The target was intestinal fatty acid-binding protein: MAFNGTWKIEKNENYEKFMEAMGVNVMKRKLGAHDNLKLTIQQDGNKFLVKESSNFRTIDIEFTLGVSFEYSLADGTELSGSWNLEGNKLVGTFTRKDNGKVLTAYREIVGSELIQTYVYEGVEAKRIFKKE

The starting design was a minibinder of 82 residues: SPLERRLARVFRELLRVVERAAREFTRRSGLEVPEELRRLLEKMARSFVRVVKLSGFSEEEVEQLKAIFFDEAMDQLRRDAQ

The site on the target had a helical part, comprising Met27, Lys28, Lys30, Leu31 and His34, beside a loop bearing Asn55 and Phe56 that led into a strand with Arg57, Thr58 and Ile59. The binder faced it with helices 2 and 3 and the loop between them. All structures and outcomes here were computed rather than measured, with effects on binding predicted by evaluating modelled interfaces. Each mutant was made from, and compared with, the running best, initially the starting design.

## Mutant 1: R79K

The R79K substitution was predicted to destabilize binding. In binder helix 3, Arg79 had rested against target Ile59, whereas the lysine mutant could not be placed reliably on the target. Lysine keeps the positive charge, so arginine's longer reach or flat guanidinium group may have mattered more than charge alone. Arg79 stayed.

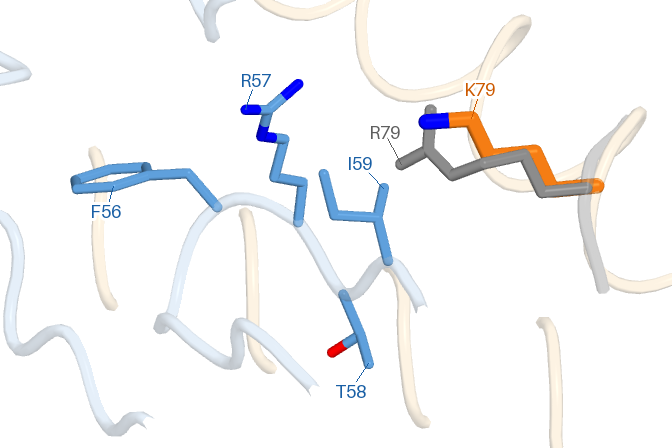
R79K is shown with the old side chain in gray, the new one in orange, and target Phe56, Arg57, Thr58 and Ile59 in blue. Throughout, dashed lines are the polar contacts of just the one model drawn; the text follows the consensus of the predictions, so the two can differ.

## Mutant 2: S47H

Placed in the running best, S47H seemed unfavorable to predicted binding. Ser47, in binder helix 2, had sat against target Asn55, and with histidine the complex had no dependable arrangement. An imidazole ring may have been too bulky this close to the target's loop. The substitution was dropped.

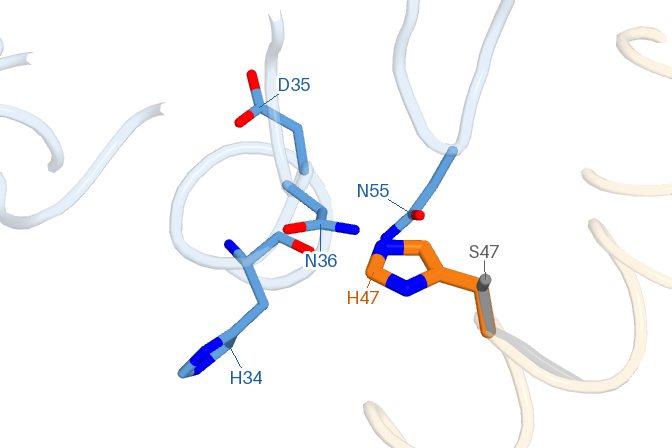
S47H is laid onto the earlier design's pose, with target His34, Asp35, Asn36 and Asn55.

## Mutant 3: V51N

Introduced into the running best, V51N produced a loss in computed binding. Val51 of binder helix 2 had lain against target Leu31 and His34, but the mutant's position on the target was uncertain. A polar amide pays a price for leaving water, which a leucine neighbor probably could not repay. Valine was retained.

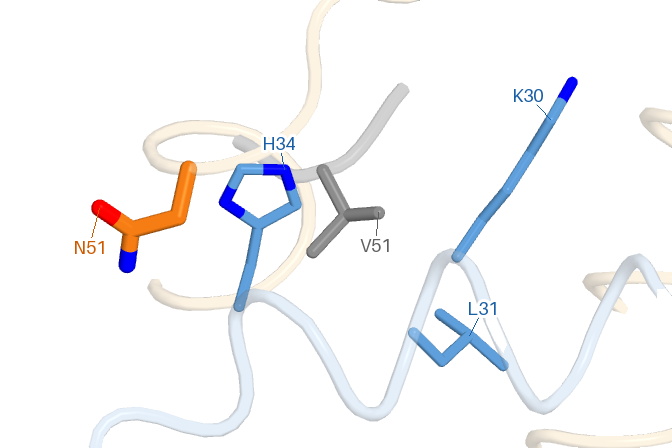
V51N is overlaid on the earlier design's pose beside target Lys30, Leu31 and His34.

## Mutant 4: M44G

The M44G mutant lost predicted affinity and was set aside. Met44, in binder helix 2, had only grazed target Asn55 and Phe56, yet with glycine no convincing complex emerged. So light a contact explains little, although glycine's flexibility may also have weakened the helix.

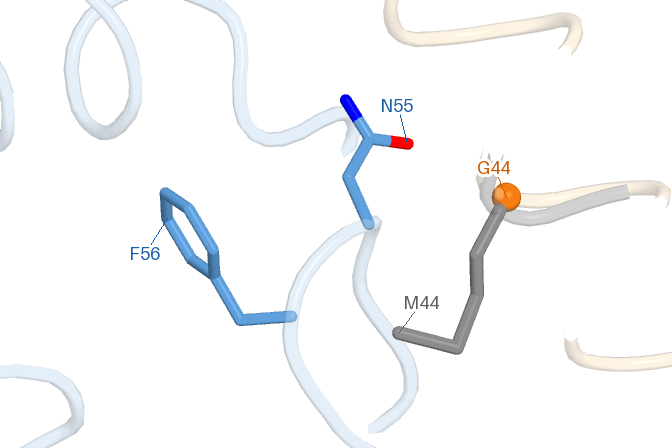
M44G is laid onto the earlier design's pose near target Asn55 and Phe56.

## Mutant 5: I68R

For I68R, the computed verdict was weaker binding. Ile68 of binder helix 3 had nestled among target Met27, Lys28 and Leu31, while the mutant had no well-defined placement. Arginine would put a charge among nonpolar side chains and near a positive lysine, a plausible reason for the loss. Ile68 remained.

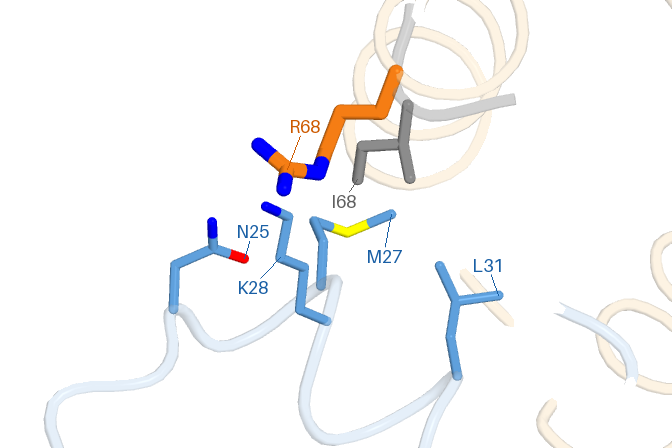
I68R is superimposed on the earlier design's pose with target Asn25, Met27, Lys28 and Leu31.

## Mutant 6: M44L

In the predictions, M44L appeared unfavorable to binding. The binder's Met44 had lightly touched target Asn55 and Phe56, and leucine left the binding geometry unresolved. Leucine is hydrophobic and suits helices, so those properties were apparently insufficient, and a long, unbranched side chain may have fitted better. The starting design remained the running best.

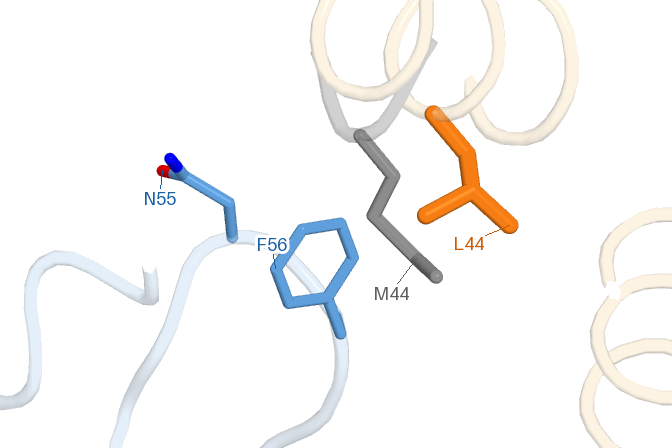
M44L is shown beside target Asn55 and Phe56.

## Mutant 7: E72A

Introducing E72A produced a predicted gain in binding. Glu72, in binder helix 3, had brushed target Phe56 and Ala74. Alanine kept only the faint contact with Phe56, while binder Gln76 came to rest against target Thr58. Removing a carboxylate from beside an aromatic ring may have made this patch easier to bury. E72A was carried forward.

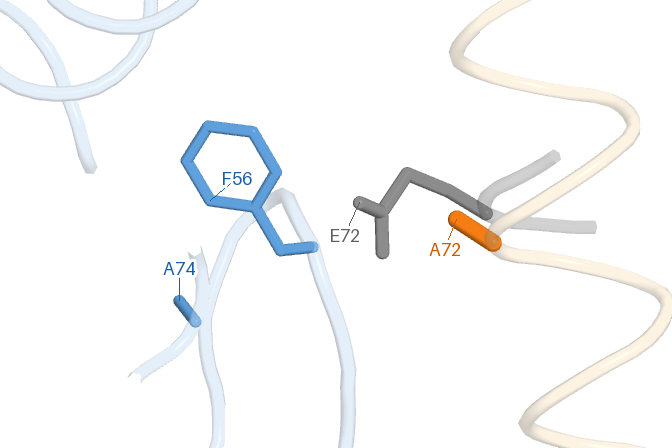
E72A is shown with target Phe56 and Ala74.

## Mutant 8: D80A

The D80A mutant gained predicted affinity. Asp80 of binder helix 3 had scarcely reached target Thr58. Alanine made no persistent contact, and binder Gln76 lost its packing against that threonine. The contacts did not explain the gain, though alanine generally favors a helix more than aspartate does. D80A joined E72A in the running best.

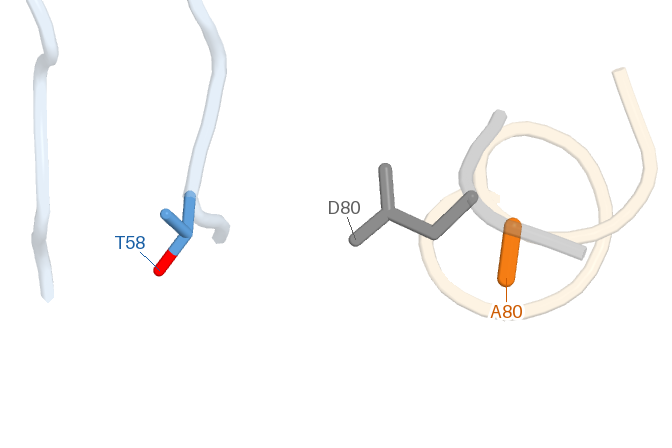
D80A is shown near target Thr58.

## Mutant 9: R79E

The R79E substitution was computed to destabilize binding. Binder Arg79 had leaned on target Ile59 despite lying near the like charge of target Arg57. Glutamate only skimmed target Thr58, Ile59 and Asp60, although binder Leu65 gained contact with target Met27. Charge reversal might look helpful here, but it gave up the packing and approached another acid, which probably outweighed any relief. Arginine was kept.

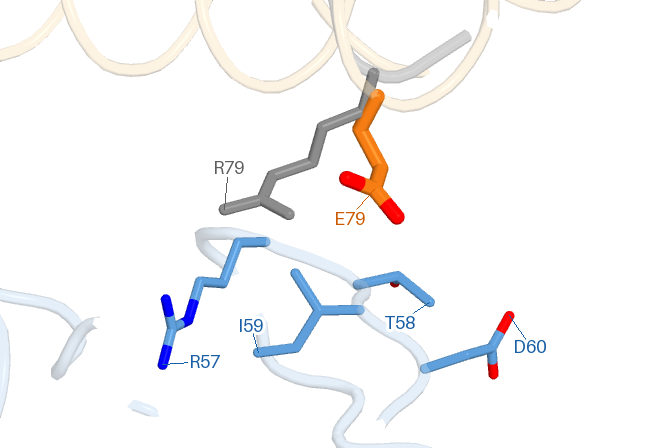
R79E is shown along target Arg57, Thr58, Ile59 and Asp60.

## Mutant 10: V51Q

When modelled in the running best, V51Q seemed unfavorable to binding and was not kept. Like valine, glutamine lay against target Leu31 and His34. Binder Val52 gained contact with target Met27, and binder Ser55 traded its hydrogen bond to target His34 for packing on target Lys30 and a bond to its backbone. Meanwhile, binder Ser47 and Phe48 lost their contacts with target Asn55 and Phe56, respectively. The longer, polar side chain may have tipped helix 2 away from the target's loop.

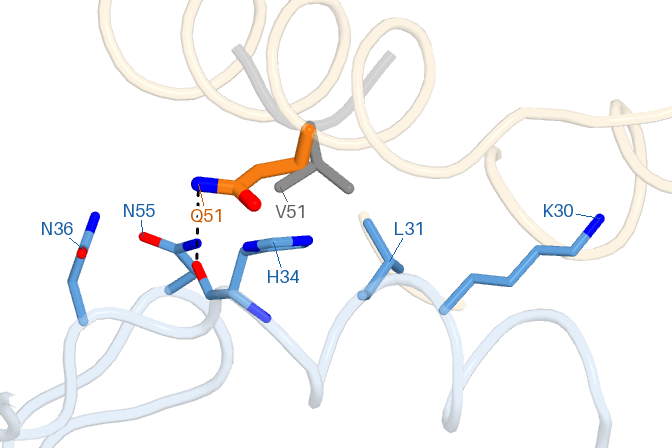
V51Q is shown among target Lys30, Leu31, His34, Asn36 and Asn55.

## Mutant 11: L65Y

In the running best, L65Y produced a large loss in predicted binding. Leu65 of binder helix 3 had met target Leu31 in a simple hydrophobic contact, and the tyrosine mutant found no reliable fit. The space probably could not accommodate a larger, rigid ring tipped with a hydroxyl. Leucine stayed.

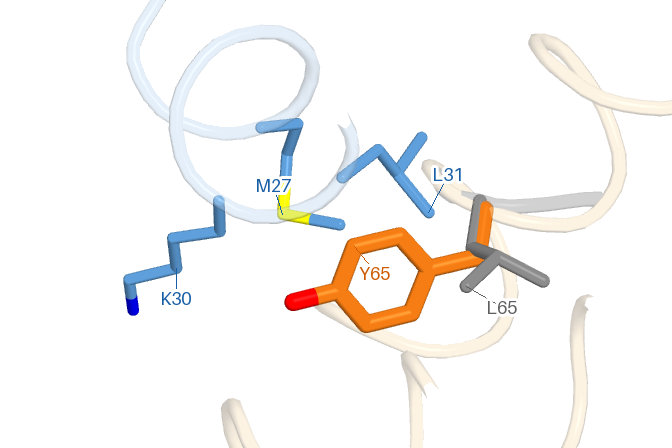
L65Y is laid onto the earlier design's pose with target Met27, Lys30 and Leu31.

## Mutant 12: F48R

The F48R mutant suffered a large drop in predicted affinity. From binder helix 2, Phe48 had bridged the target's helix and loop, touching Leu31, Asn55 and Phe56. With arginine, no trustworthy bound arrangement remained. Replacing an aromatic ring with a charged group likely disrupted the hydrophobic center of the interface, and the substitution was discarded.

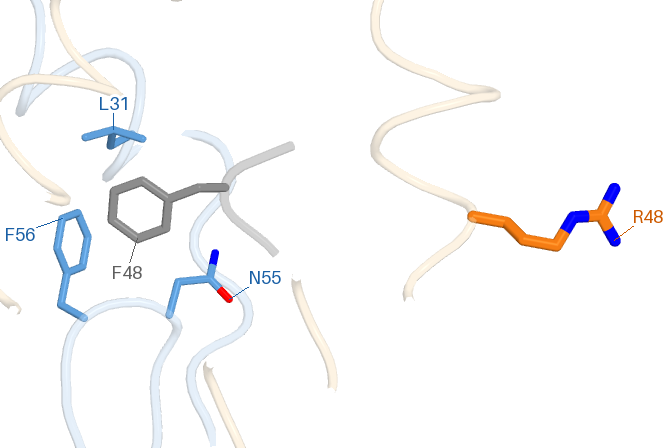
F48R is overlaid on the earlier design's pose beside target Leu31, Asn55 and Phe56.

## Mutant 13: F48W

For F48W, the predicted effect on binding was roughly neutral. Tryptophan preserved the contacts with target Leu31, Asn55 and Phe56 and added a hydrogen bond to the Asn55 backbone. Binder Leu65 gained contact with target Met27, but binder Gln64 and Ile68 lost theirs with target Met27 and Leu31, respectively. A larger aromatic ring seemed acceptable, with gains and losses perhaps cancelling. Phe48 was retained.

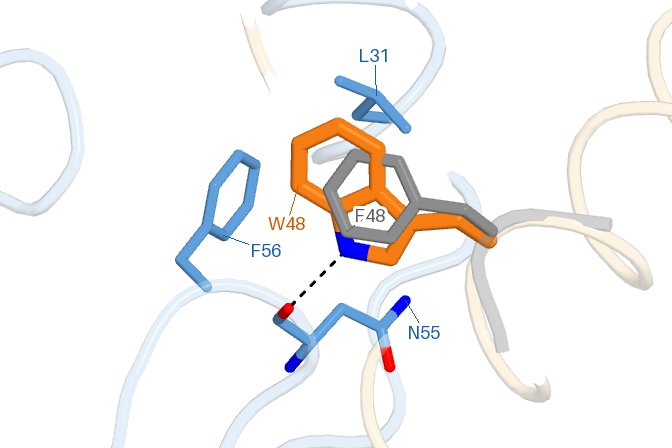
F48W is shown with target Leu31, Asn55 and Phe56.

## Mutant 14: V51W

Placed in the running best, V51W appeared strongly unfavorable to computed binding. The binder's compact Val51 had fitted against target Leu31 and His34, whereas the tryptophan mutant could not be positioned with confidence. Taken with the asparagine and glutamine mutants, this suggested a need for a side chain both small and nonpolar. Val51 stayed.

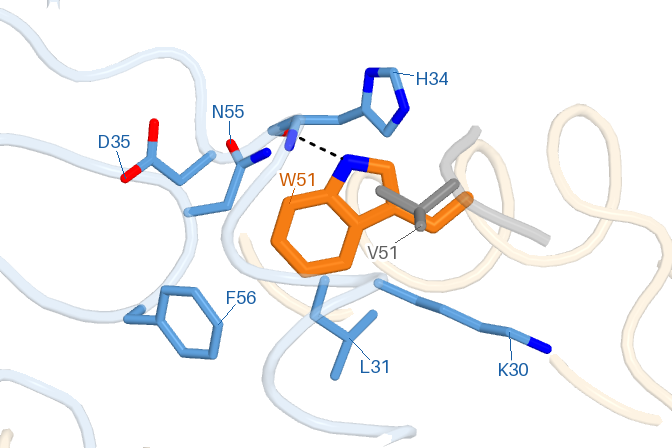
V51W is shown among target Lys30, Leu31, His34, Asp35, Asn55 and Phe56.

## Mutant 15: S47G

Introducing S47G produced a gain in modelled binding. Where binder Ser47 had rested against target Asn55, Gly47 formed a hydrogen bond to that residue through its own backbone. Binder Leu40 also reached target Thr58, and binder Phe57 reached target Leu31. Glycine usually costs helix stability, but here a closer approach may have more than compensated. S47G was carried forward with E72A and D80A.

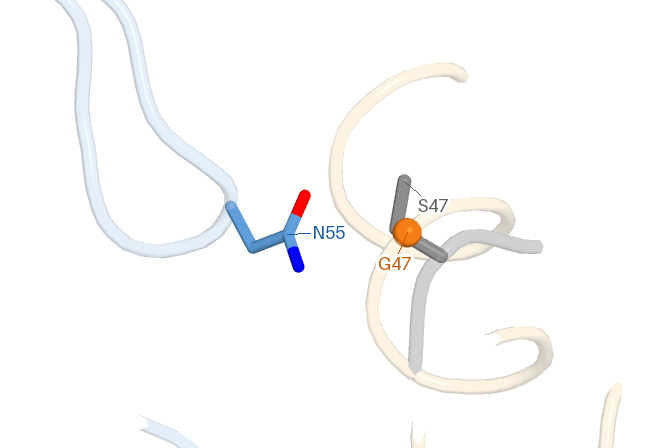
S47G is shown beside target Asn55.

## Mutant 16: G47A

The G47A mutant lost computed affinity. Alanine touched target Asn55 but lacked the hydrogen bond made by the glycine backbone, and binder Met44 lost its packing on the same asparagine. Even a methyl group seemed enough to hold the helix away from the loop, consistent with the serine and histidine results. Gly47 was kept.

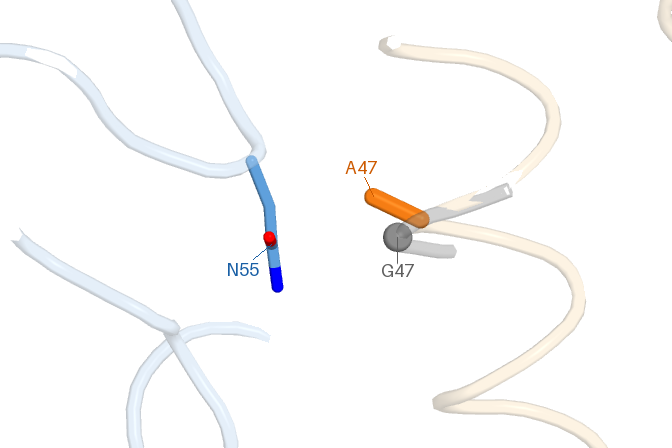
G47A is shown next to target Asn55.

## Mutant 17: M44R

The M44R substitution was predicted to be about neutral for binding. By now, binder Met44 lay against target Asn55, Phe56 and Arg57. Arginine kept those contacts and added hydrogen bonds to target Thr58 and the backbones of target Ser54 and Phe56. However, binder Leu40 parted from target Thr58, and binder Phe57 from target Leu31. Unlike glycine or leucine in the starting design, another long, flexible side chain seemed to serve, but its extra bonds brought no net benefit. Met44 remained.

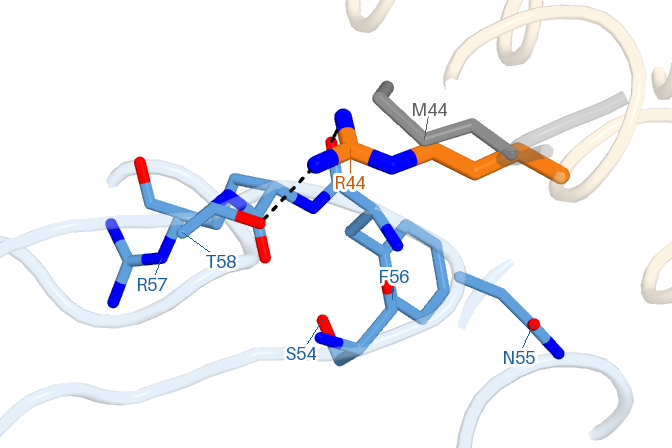
M44R is shown with target Ser54, Asn55, Phe56, Arg57 and Thr58.

## Mutant 18: Q76N

In the running best, Q76N seemed inconsequential for predicted binding. Gln76 of binder helix 3 had lain against target Arg57 and hydrogen-bonded to the backbone of target Thr58. The shorter asparagine kept the packing and bonded to the backbone of target Phe56 instead. Binder Leu40 and Phe57 again lost their respective contacts with target Thr58 and Leu31. Either amide could apparently find a backbone partner, and Gln76 stayed.

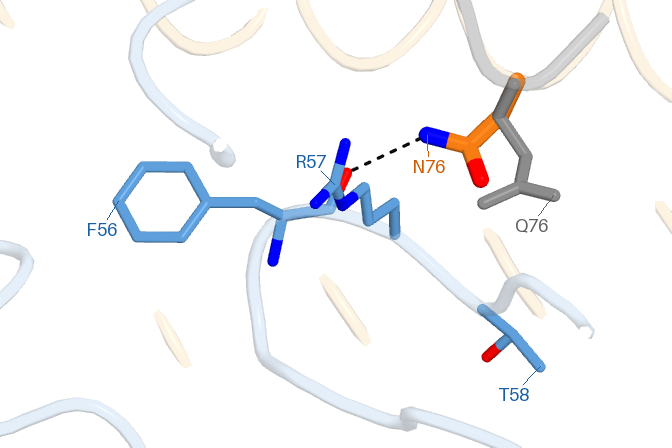
Q76N is shown along target Phe56, Arg57 and Thr58.

## Mutant 19: S55E

Introduced into the running best, S55E produced a predicted gain in binding. Ser55 of binder helix 2 had hydrogen-bonded to target His34. Glutamate kept such a bond and also lay against target Lys30 and His34. Binder Arg50 gained a hydrogen bond to the backbone of target His34, while binder Phe57 lost contact with target Leu31. Greater reach and a negative charge near lysine may both have helped, although no new salt bridge appeared. S55E was carried forward.

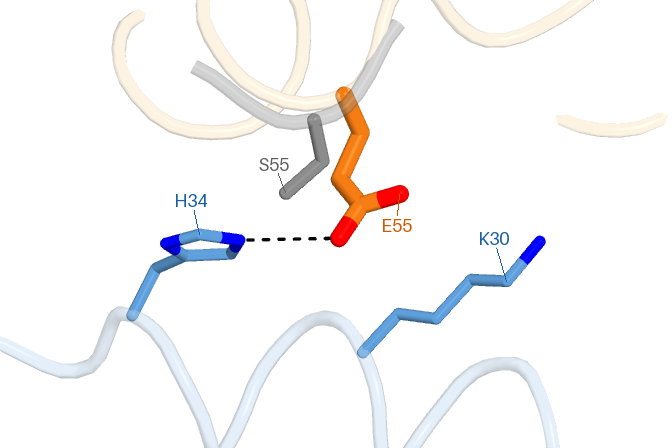
S55E is shown with target Lys30 and His34.

## The resulting design

The overall best design combined S47G, S55E, E72A and D80A, and it was predicted to bind far better than the start, with a confidently modelled interface.

Its sequence was: SPLERRLARVFRELLRVVERAAREFTRRSGLEVPEELRRLLEKMARGFVRVVKLEGFSEEEVEQLKAIFFDAAMDQLRRAAQ

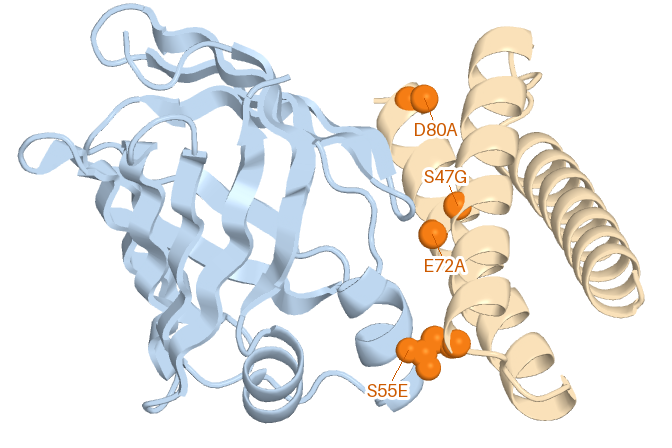
The whole final complex is shown with the target in pale blue, the binder in pale orange, and the side chains that differ from the start as orange spheres.

## What this target wanted from a binder

The predictions favored a hydrophobic center built around target Leu31, with an aromatic residue at binder position 48, a compact valine at 51, and aliphatic residues at 65 and 68. Beside it, binder Phe57 covered target Met27 and Lys30, and binder Glu61 formed a salt bridge with that lysine, though neither position was varied. Glutamate at binder position 55 suited the edge formed by target Lys30 and His34.

Along the target's loop and strand, the predictions favored a binder with glycine at 47, a long, flexible side chain at 44, and arginine at 79, while either amide served at 76. Alanine was preferred to the original acids at binder positions 72 and 80.

The changes to avoid, according to the predictions, were arginine at binder positions 48 or 68, bulky rings at 51 or 65, polar amides at 51, glycine or leucine at 44, lysine or glutamate at 79, and even a small side chain at 47.